The target was a bacterial UspA domain-containing protein.

Target sequence: MRIVLAADGSPYTKKALAFLANHESLAGPKDELLVLNVQPSMPPRVRSMVGAEAIAGYHQEEAEKVLGPIRKFLERKGIAFRCDWKAGEPAEQILAAAGRSKAHLIVMGTHGYGLFGRAVMGSIAQRVLVDAKIPVLLVK

Starting minibinder sequence: MKEKLYAKIVYKSDGIDVNTFREEKYVYLDEGEPLFVFRIPSEKDPTPEELEIKRRVLKAIGEDYDLEIYEFIEEQ

Structure prediction before any mutation:
Amino acid sequence: MRIVLAADGSPYTKKALAFLANHESLAGPKDELLVLNVQPSMPPRVRSMVGAEAIAGYHQEEAEKVLGPIRKFLERKGIAFRCDWKAGEPAEQILAAAGRSKAHLIVMGTHGYGLFGRAVMGSIAQRVLVDAKIPVLLVK
Amino acid sequence: MKEKLYAKIVYKSDGIDVNTFREEKYVYLDEGEPLFVFRIPSEKDPTPEELEIKRRVLKAIGEDYDLEIYEFIEEQ
């Protein structure tokens, strides 16, 4: 089974990752995992001031802060995986990655970075849940 | 009242039942709030692949929790 895990480095991402890693019945040696980090695009004014190459460097650096620890963790678990990042609207990029990889399941946290407290779900998770053409699992 | 297909988890060790939410295409596992939310895009006719994915998800959840599954047939 091919699984896309959307990861933003939040505690909710870590819970979703731990759930996958602890349950071979869902993500075992015969399964493939794509870990995707989506970097929000910078405002047009900032892009004009800094330039595309510097922005790409910044996004790659920020994405590695999220993906690096996850890569080390998954290497120890023996799960077949790859990591990638995209810049853009998070829900759109998650759904696009699921389509390109012909994924069977999208997994993500119920909340993202910077969302704490009483909200039932983050807006990105809600959008993915509604718009996905494949099954979606949110983990709290 | 019309009800959709969903699952209920029962915490065997403490005896607390997990409440279910009435949401289309979701499996809610809740002790006051959802622990998992699961959606299959195909509402009325899940594909064999979607059903296998559901089975694997529910099995994984059931490895951590006492899972009691209720399937409700929606009447029109």

Every structure and binding outcome here is a prediction drawn from a computed model of the interface, not a measurement.

## Variant 1: Pro34→Phe

Pro34→Phe, in the binder loop before strand 3, was predicted to boost binding. Proline had only grazed target Val120 and Lys140, whereas phenylalanine lay against target Phe19, Leu137 and Val139, a hydrophobic patch that probably suited the ring.

The binder also shifted. Its Phe36 left target Phe19 and Val139, and its Leu35 now made a backbone hydrogen bond with target Leu138 instead of Lys140, suggesting that the paired strands had slipped. Target Lys140 gained a salt bridge with binder Asp30 and a hydrogen bond with the backbone of binder Gly32, while binder Tyr26 bonded to the backbone of target Leu129. This variant became the current lead.

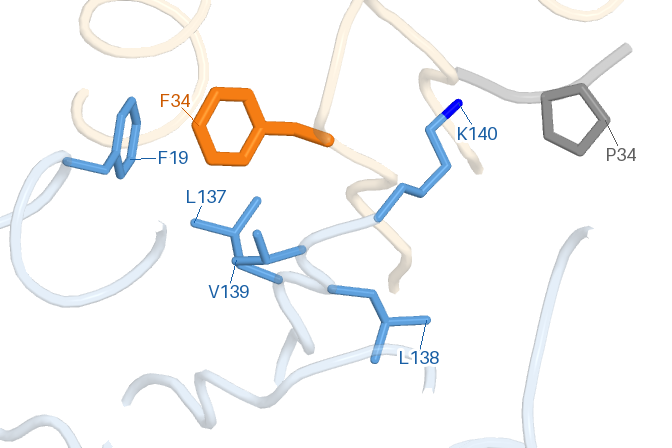
Pro34→Phe near target Phe19, Leu137, Val139 and Lys140, with the old binder laid onto the new pose, the old side chain gray, the new one orange and target residues blue. Only one of the repeated predictions is pictured each time, with dashes for its possible hydrogen bonds; the discussion ignores those that don't recur across predictions.

## Variant 2: Asp45→Asn

With Asp45→Asn, the modelled interface deteriorated. Neither residue at this binder loop position made steady contact with the target, so local contacts did not explain the cost of removing the charge. The pose moved, bringing binder Phe21 against target Leu129 but breaking the polar links from binder Tyr26, Asp30 and Gly32. The change was dropped.

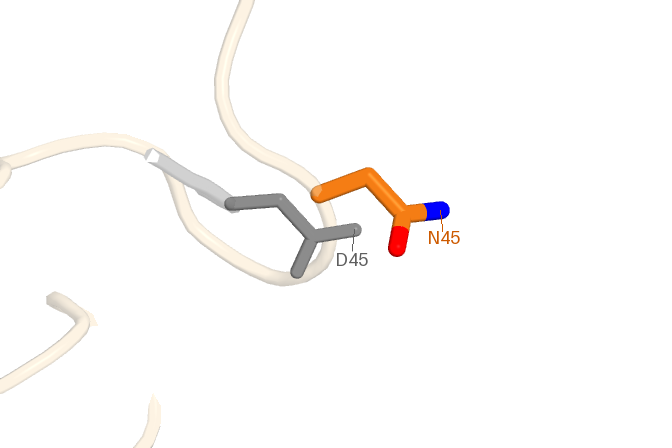
Asp45→Asn, with the old binder laid onto the new pose and no target residue close enough to draw.

## Variant 3: Asp30→Glu and Leu35→Val

Together, Asp30→Glu and Leu35→Val gave a large predicted loss. In the binder loop, Asp30 had formed a salt bridge with target Lys140, which the longer glutamate did not keep despite having the same charge. On strand 3, Leu35 had rested against target Leu138 and bonded to its backbone, while the shorter valine bonded to the backbone of target Lys140 instead. Either change could have been responsible, and neither was kept.

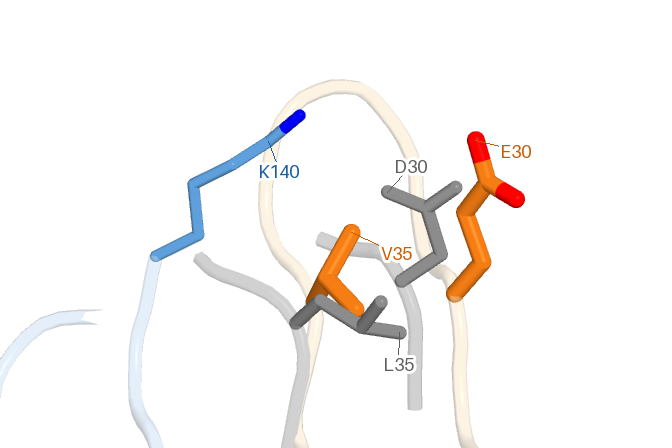
Leu35→Val and Asp30→Glu with target Lys140, the old binder overlaid on the new pose.

## Variant 4: Glu31→Lys

With Glu31→Lys, predicted affinity fell sharply. This binder loop residue had no steady target contact before or after, leaving the result unexplained by contacts. One possibility is that a positive charge was unfavorable in a loop that, in this pose, held the positively charged target Lys140. The current lead stayed as it was.

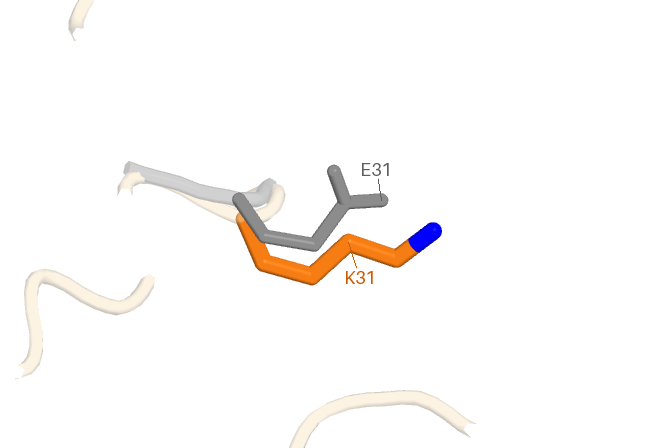
Glu31→Lys, with no target residue near enough to be shown.

## Variant 5: Phe34→Glu

Phe34→Glu reduced predicted binding. The binder loop gave up the ring's contacts with target Phe19, Leu137 and Val139, and glutamate only brushed target Lys140. A carboxylate is costly to bury, so it was probably a poor match for that nonpolar patch. The binder shifted and its Phe36 returned to target Phe19 and Val139, but the current lead retained Phe34.

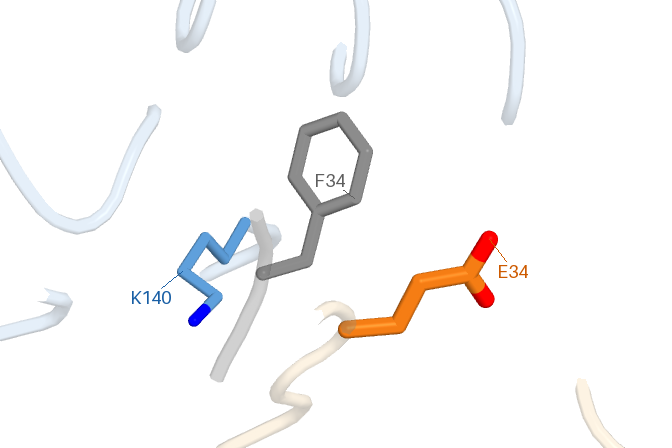
Phe34→Glu beside target Lys140, with the old binder superimposed on the new pose.

## Variant 6: Leu35→Val and Asp45→Asn

Combining Leu35→Val with Asp45→Asn was predicted to diminish binding greatly. On binder strand 3, valine contacted and bonded to target Lys140, where leucine had engaged target Leu138. Binder loop residue 45 still had no steady partner. The pose shifted, and the polar links from binder Tyr26, Asp30 and Gly32 disappeared. The loss exceeded that of Asp45→Asn alone, suggesting that valine added a cost of its own. Both changes were discarded.

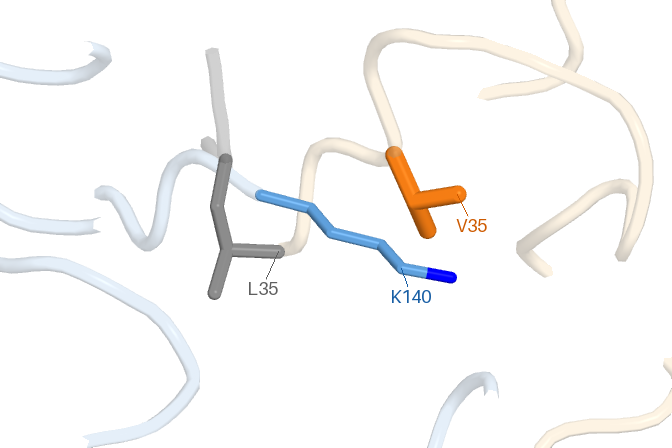
Leu35→Val next to target Lys140, with the old binder laid onto the new pose.

## Variant 7: Glu33→Leu and Arg56→Lys

After Glu33→Leu and Arg56→Lys, the modelled interface deteriorated markedly. Binder loop residue Glu33 had made a salt bridge with target Lys15 and a backbone hydrogen bond with target Lys140; leucine held no steady contact. On binder helix 2, Arg56 had touched target Met1, bonded to the backbone of target Ser25 and paired with target Asp31. Lysine merely skimmed target Ser25 and Leu26, perhaps because it lacks arginine's reach and broad hydrogen-bonding group. The pose also moved, and the two effects could not be separated. Neither change was carried forward.

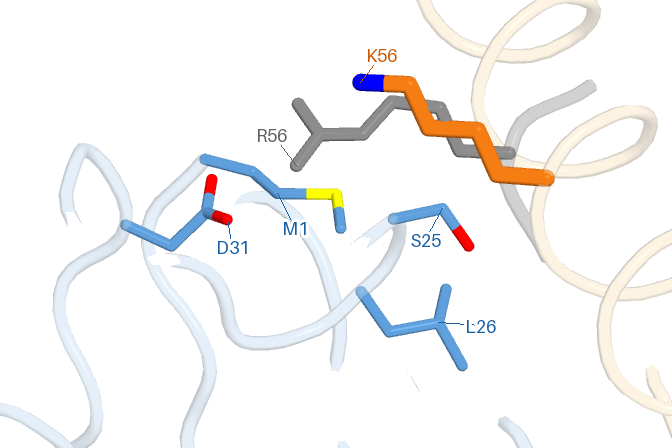
Arg56→Lys among target Met1, Ser25, Leu26 and Asp31.

## Variant 8: Phe38→Tyr

Phe38→Tyr left predicted binding essentially unchanged. At this position on binder strand 3, both rings sat against target Pro135, and the added hydroxyl found no hydrogen-bond partner on the target. New contacts elsewhere, including binder Ile61 with target Leu137, brought no clear benefit. The current lead kept Phe38.

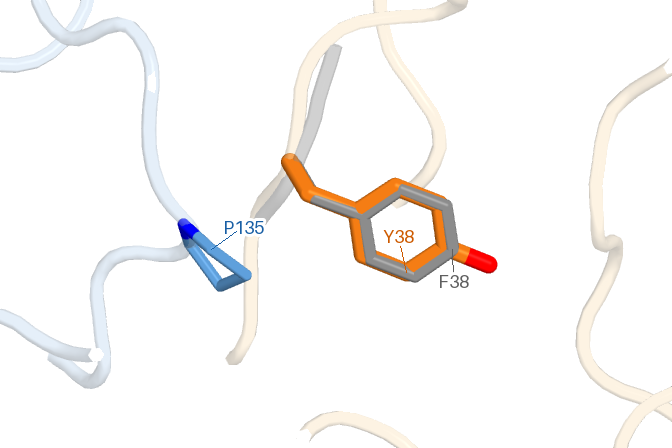
Phe38→Tyr beside target Pro135.

## Variant 9: Gly32→Leu

Gly32→Leu led to a large predicted loss. The backbone of this binder loop residue still bonded to target Lys140, but binder Tyr26 lost its hydrogen bond to target Leu129, and binder Glu33 and Lys54 no longer rested against target Lys15 and Pro135, respectively. Glycine allows backbone angles that leucine disfavors, so loop strain is a plausible cause. Glycine was retained.

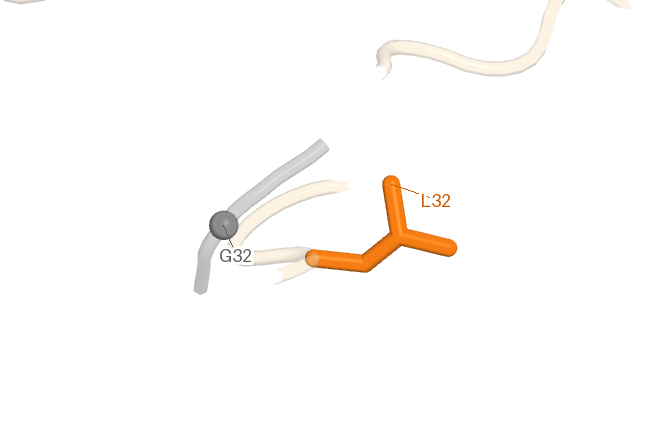
Gly32→Leu, with no target residue within drawing distance.

## Variant 10: Tyr26→Met and Phe34→Trp

When Tyr26→Met was paired with Phe34→Trp, predicted affinity fell. On binder helix 1, methionine did not replace tyrosine's hydrogen bond to the backbone of target Leu129. In the loop, tryptophan lay against target Lys15 and Lys140 rather than Phe19, Leu137 and Val139, and the pose shifted. The larger ring may have fitted that patch poorly, though neither change was tested alone. The pair was dropped.

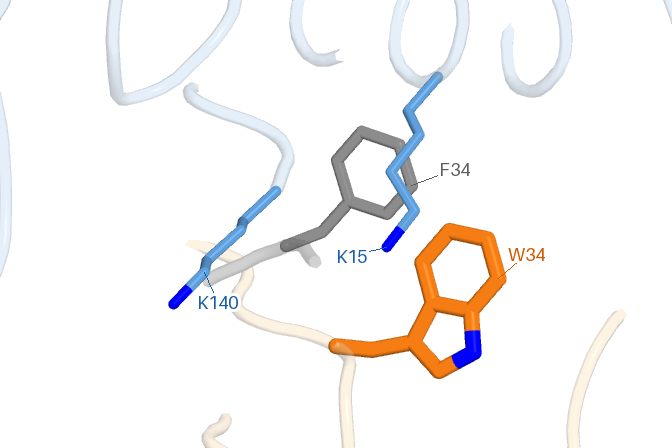
Phe34→Trp with target Lys15 and Lys140, the old binder overlaid on the new pose.

## Variant 11: Thr20→Val and Phe34→Pro

Thr20→Val with Phe34→Pro produced a large predicted gain. The restored loop proline gave up the hydrophobic patch and only grazed target Lys140. As the binder shifted, its Phe36 regained target Phe19, while its Glu33 formed a salt bridge and its Leu35 a backbone hydrogen bond with target Lys140. The links from binder Tyr26, Asp30 and Gly32 were lost.

Residue 20, on binder strand 2, had no steady target contact as either threonine or valine, so its contacts did not explain the gain. Valine keeps threonine's branched shape but replaces the hydroxyl with a methyl, which may have steadied the binder's own fold. This variant became the current lead, with both changes carried forward.

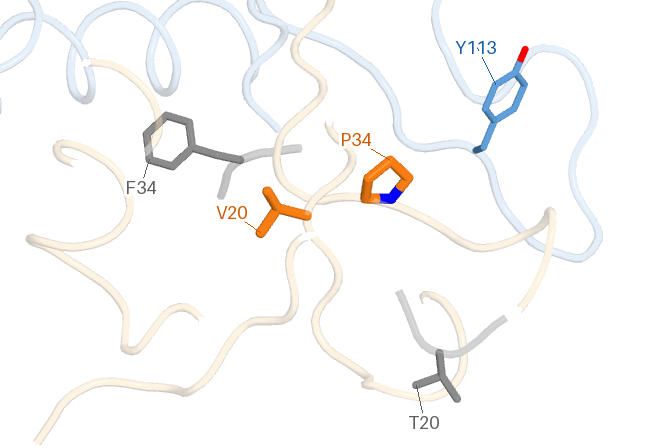
Phe34→Pro and Thr20→Val with target Tyr113, the old binder superimposed on the new pose.

## Variant 12: Tyr26→Phe

With Tyr26→Phe, the modelled interface held level. In the current lead, this residue on binder helix 1 no longer made steady target contact, and neither did phenylalanine. Removing the hydroxyl therefore broke no bond across the interface. The change was not adopted.

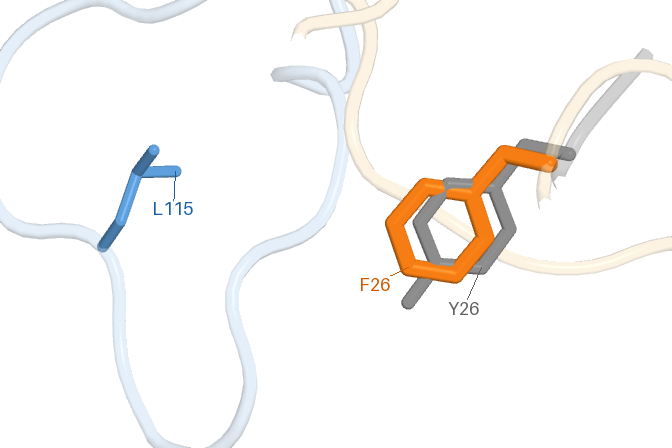
Tyr26→Phe near target Leu115.

## Variant 13: Tyr26→Asn and Glu31→Asp

Tyr26→Asn and Glu31→Asp made little difference to predicted binding. Neither binder position, on helix 1 and in the following loop, engaged the target steadily before or after, which may explain why smaller side chains were tolerated. Binder Arg39 stopped leaning on target Leu129 without evident cost. The current lead stood.

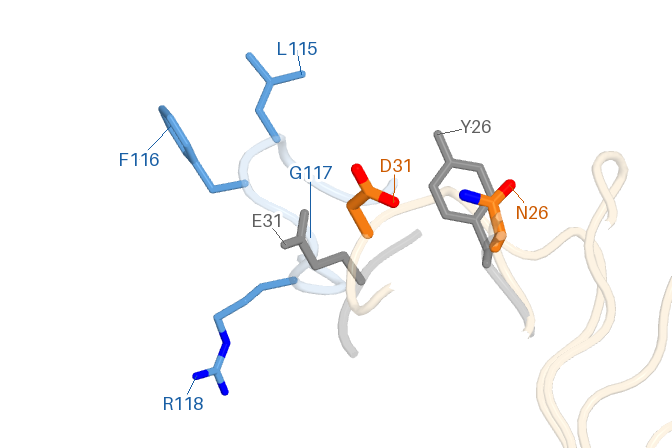
Glu31→Asp and Tyr26→Asn with target Leu115, Phe116, Gly117 and Arg118.

## Variant 14: Phe38→Leu

After Phe38→Leu, predicted affinity stayed about the same. On binder strand 3, phenylalanine had spanned target Pro135, Val136 and Leu137, whereas leucine reached only Leu137. Other contacts also lapsed, including binder Pro41 with target Ala132 and binder Ile53 with target Leu105. A smaller hydrophobic side chain apparently sufficed here, but it offered no advantage and was not kept.

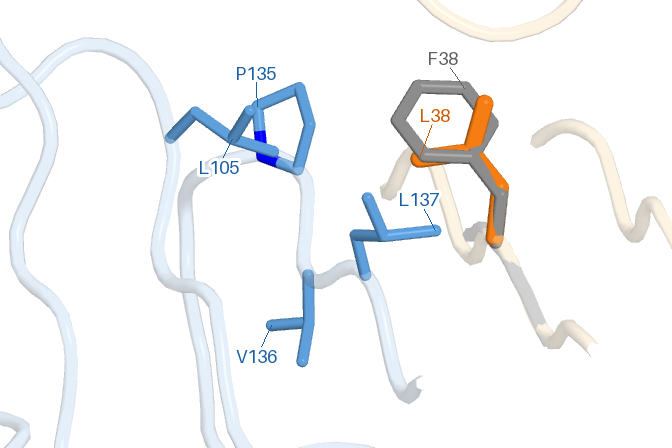
Phe38→Leu among target Leu105, Pro135, Val136 and Leu137.

## Variant 15: Tyr28→Phe

Tyr28→Phe brought neither a clear predicted gain nor a loss. Neither ring at this position on binder helix 1 had a steady target partner, so the hydroxyl appeared dispensable. Tyrosine remained in the current lead.

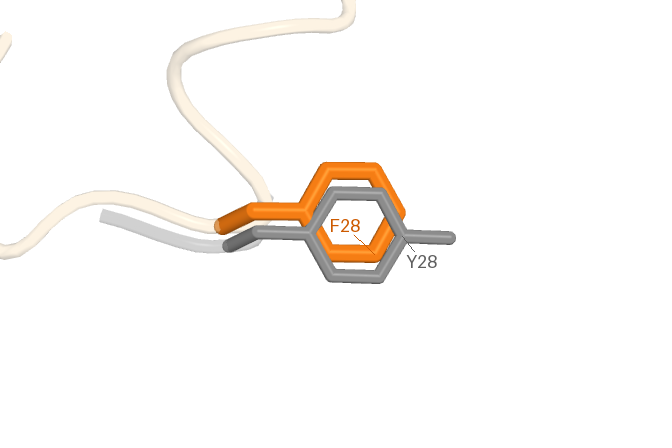
Tyr28→Phe, with no target residue close enough to appear.

## Variant 16: Asp17→Val and Glu31→Lys

With Asp17→Val and Glu31→Lys, predicted binding was essentially unchanged. The two binder positions, on strand 2 and in the loop, lacked steady target contacts before and after. Glu31→Lys had been very costly in variant 4, when its neighbors Asp30 and Gly32 held target Lys140. Their release may have made the loop more tolerant, although compensation by Asp17→Val could not be excluded. Neither change was adopted.

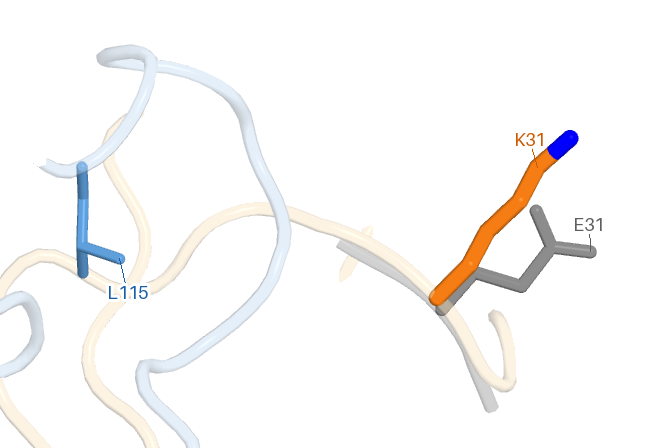
Glu31→Lys near target Leu115.

## The final design

The best design overall was variant 11: MKEKLYAKIVYKSDGIDVNVFREEKYVYLDEGEPLFVFRIPSEKDPTPEELEIKRRVLKAIGEDYDLEIYEFIEEQ

Its modelled interface was confidently predicted and greatly improved over the start. Because position 34 had returned to proline, Thr20→Val was the only net change, so this comparison credits the predicted gain to a residue with no steady target contact. Val20 was never tested alongside Phe34.

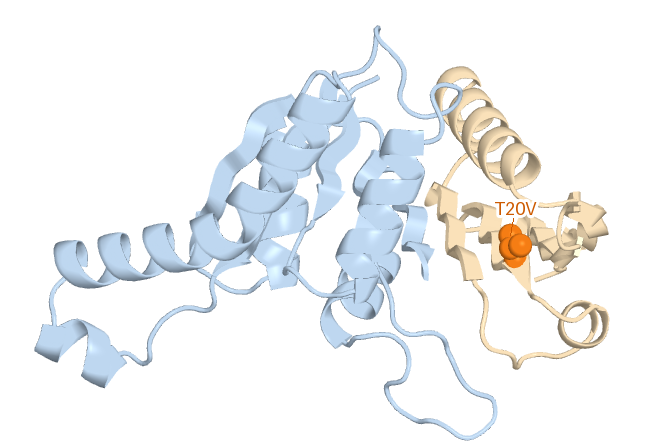
The whole final complex, with the target pale blue, the binder pale orange and the side chain that differs from the start as orange spheres.

## What this target wants from a binder

The predictions favored a binder strand paired with the target's strand, with binder Leu35, Val37 and Arg39 making backbone hydrogen bonds to target Lys140, Leu138 and Val136, respectively. Hydrophobic side chains covered both faces: binder Phe36 met target Phe19 and Val139, while binder Val37 met target Met121, Leu129 and Leu138. Binder position 38 accepted phenylalanine, tyrosine or leucine in the leads where each was tried. Just before the strand, the acidic binder Glu33 paired with target Lys140.

Binder helix 2 supplied most of the remaining interface. Its nonpolar Ile53, Val57, Ala60 and Ile61 covered a surface including target Leu105, Leu137, Leu26 and Phe19. Its Arg56 formed a salt bridge with target Asp31, and its Glu49, Glu63 and Asp64 made hydrogen bonds to target His104, His23 or Ser25. Most of these positions were never varied, so their roles rest on modelled contacts alone.

The predictions also favored valine at binder position 20. In the Phe34 background, they disfavored Phe34→Glu, Gly32→Leu, Glu31→Lys and Asp45→Asn, as well as the pairs containing Leu35→Val, Phe34→Trp or Arg56→Lys. Residues without target contacts could still matter greatly, so a change is best judged on the sequence and pose in which it will be used.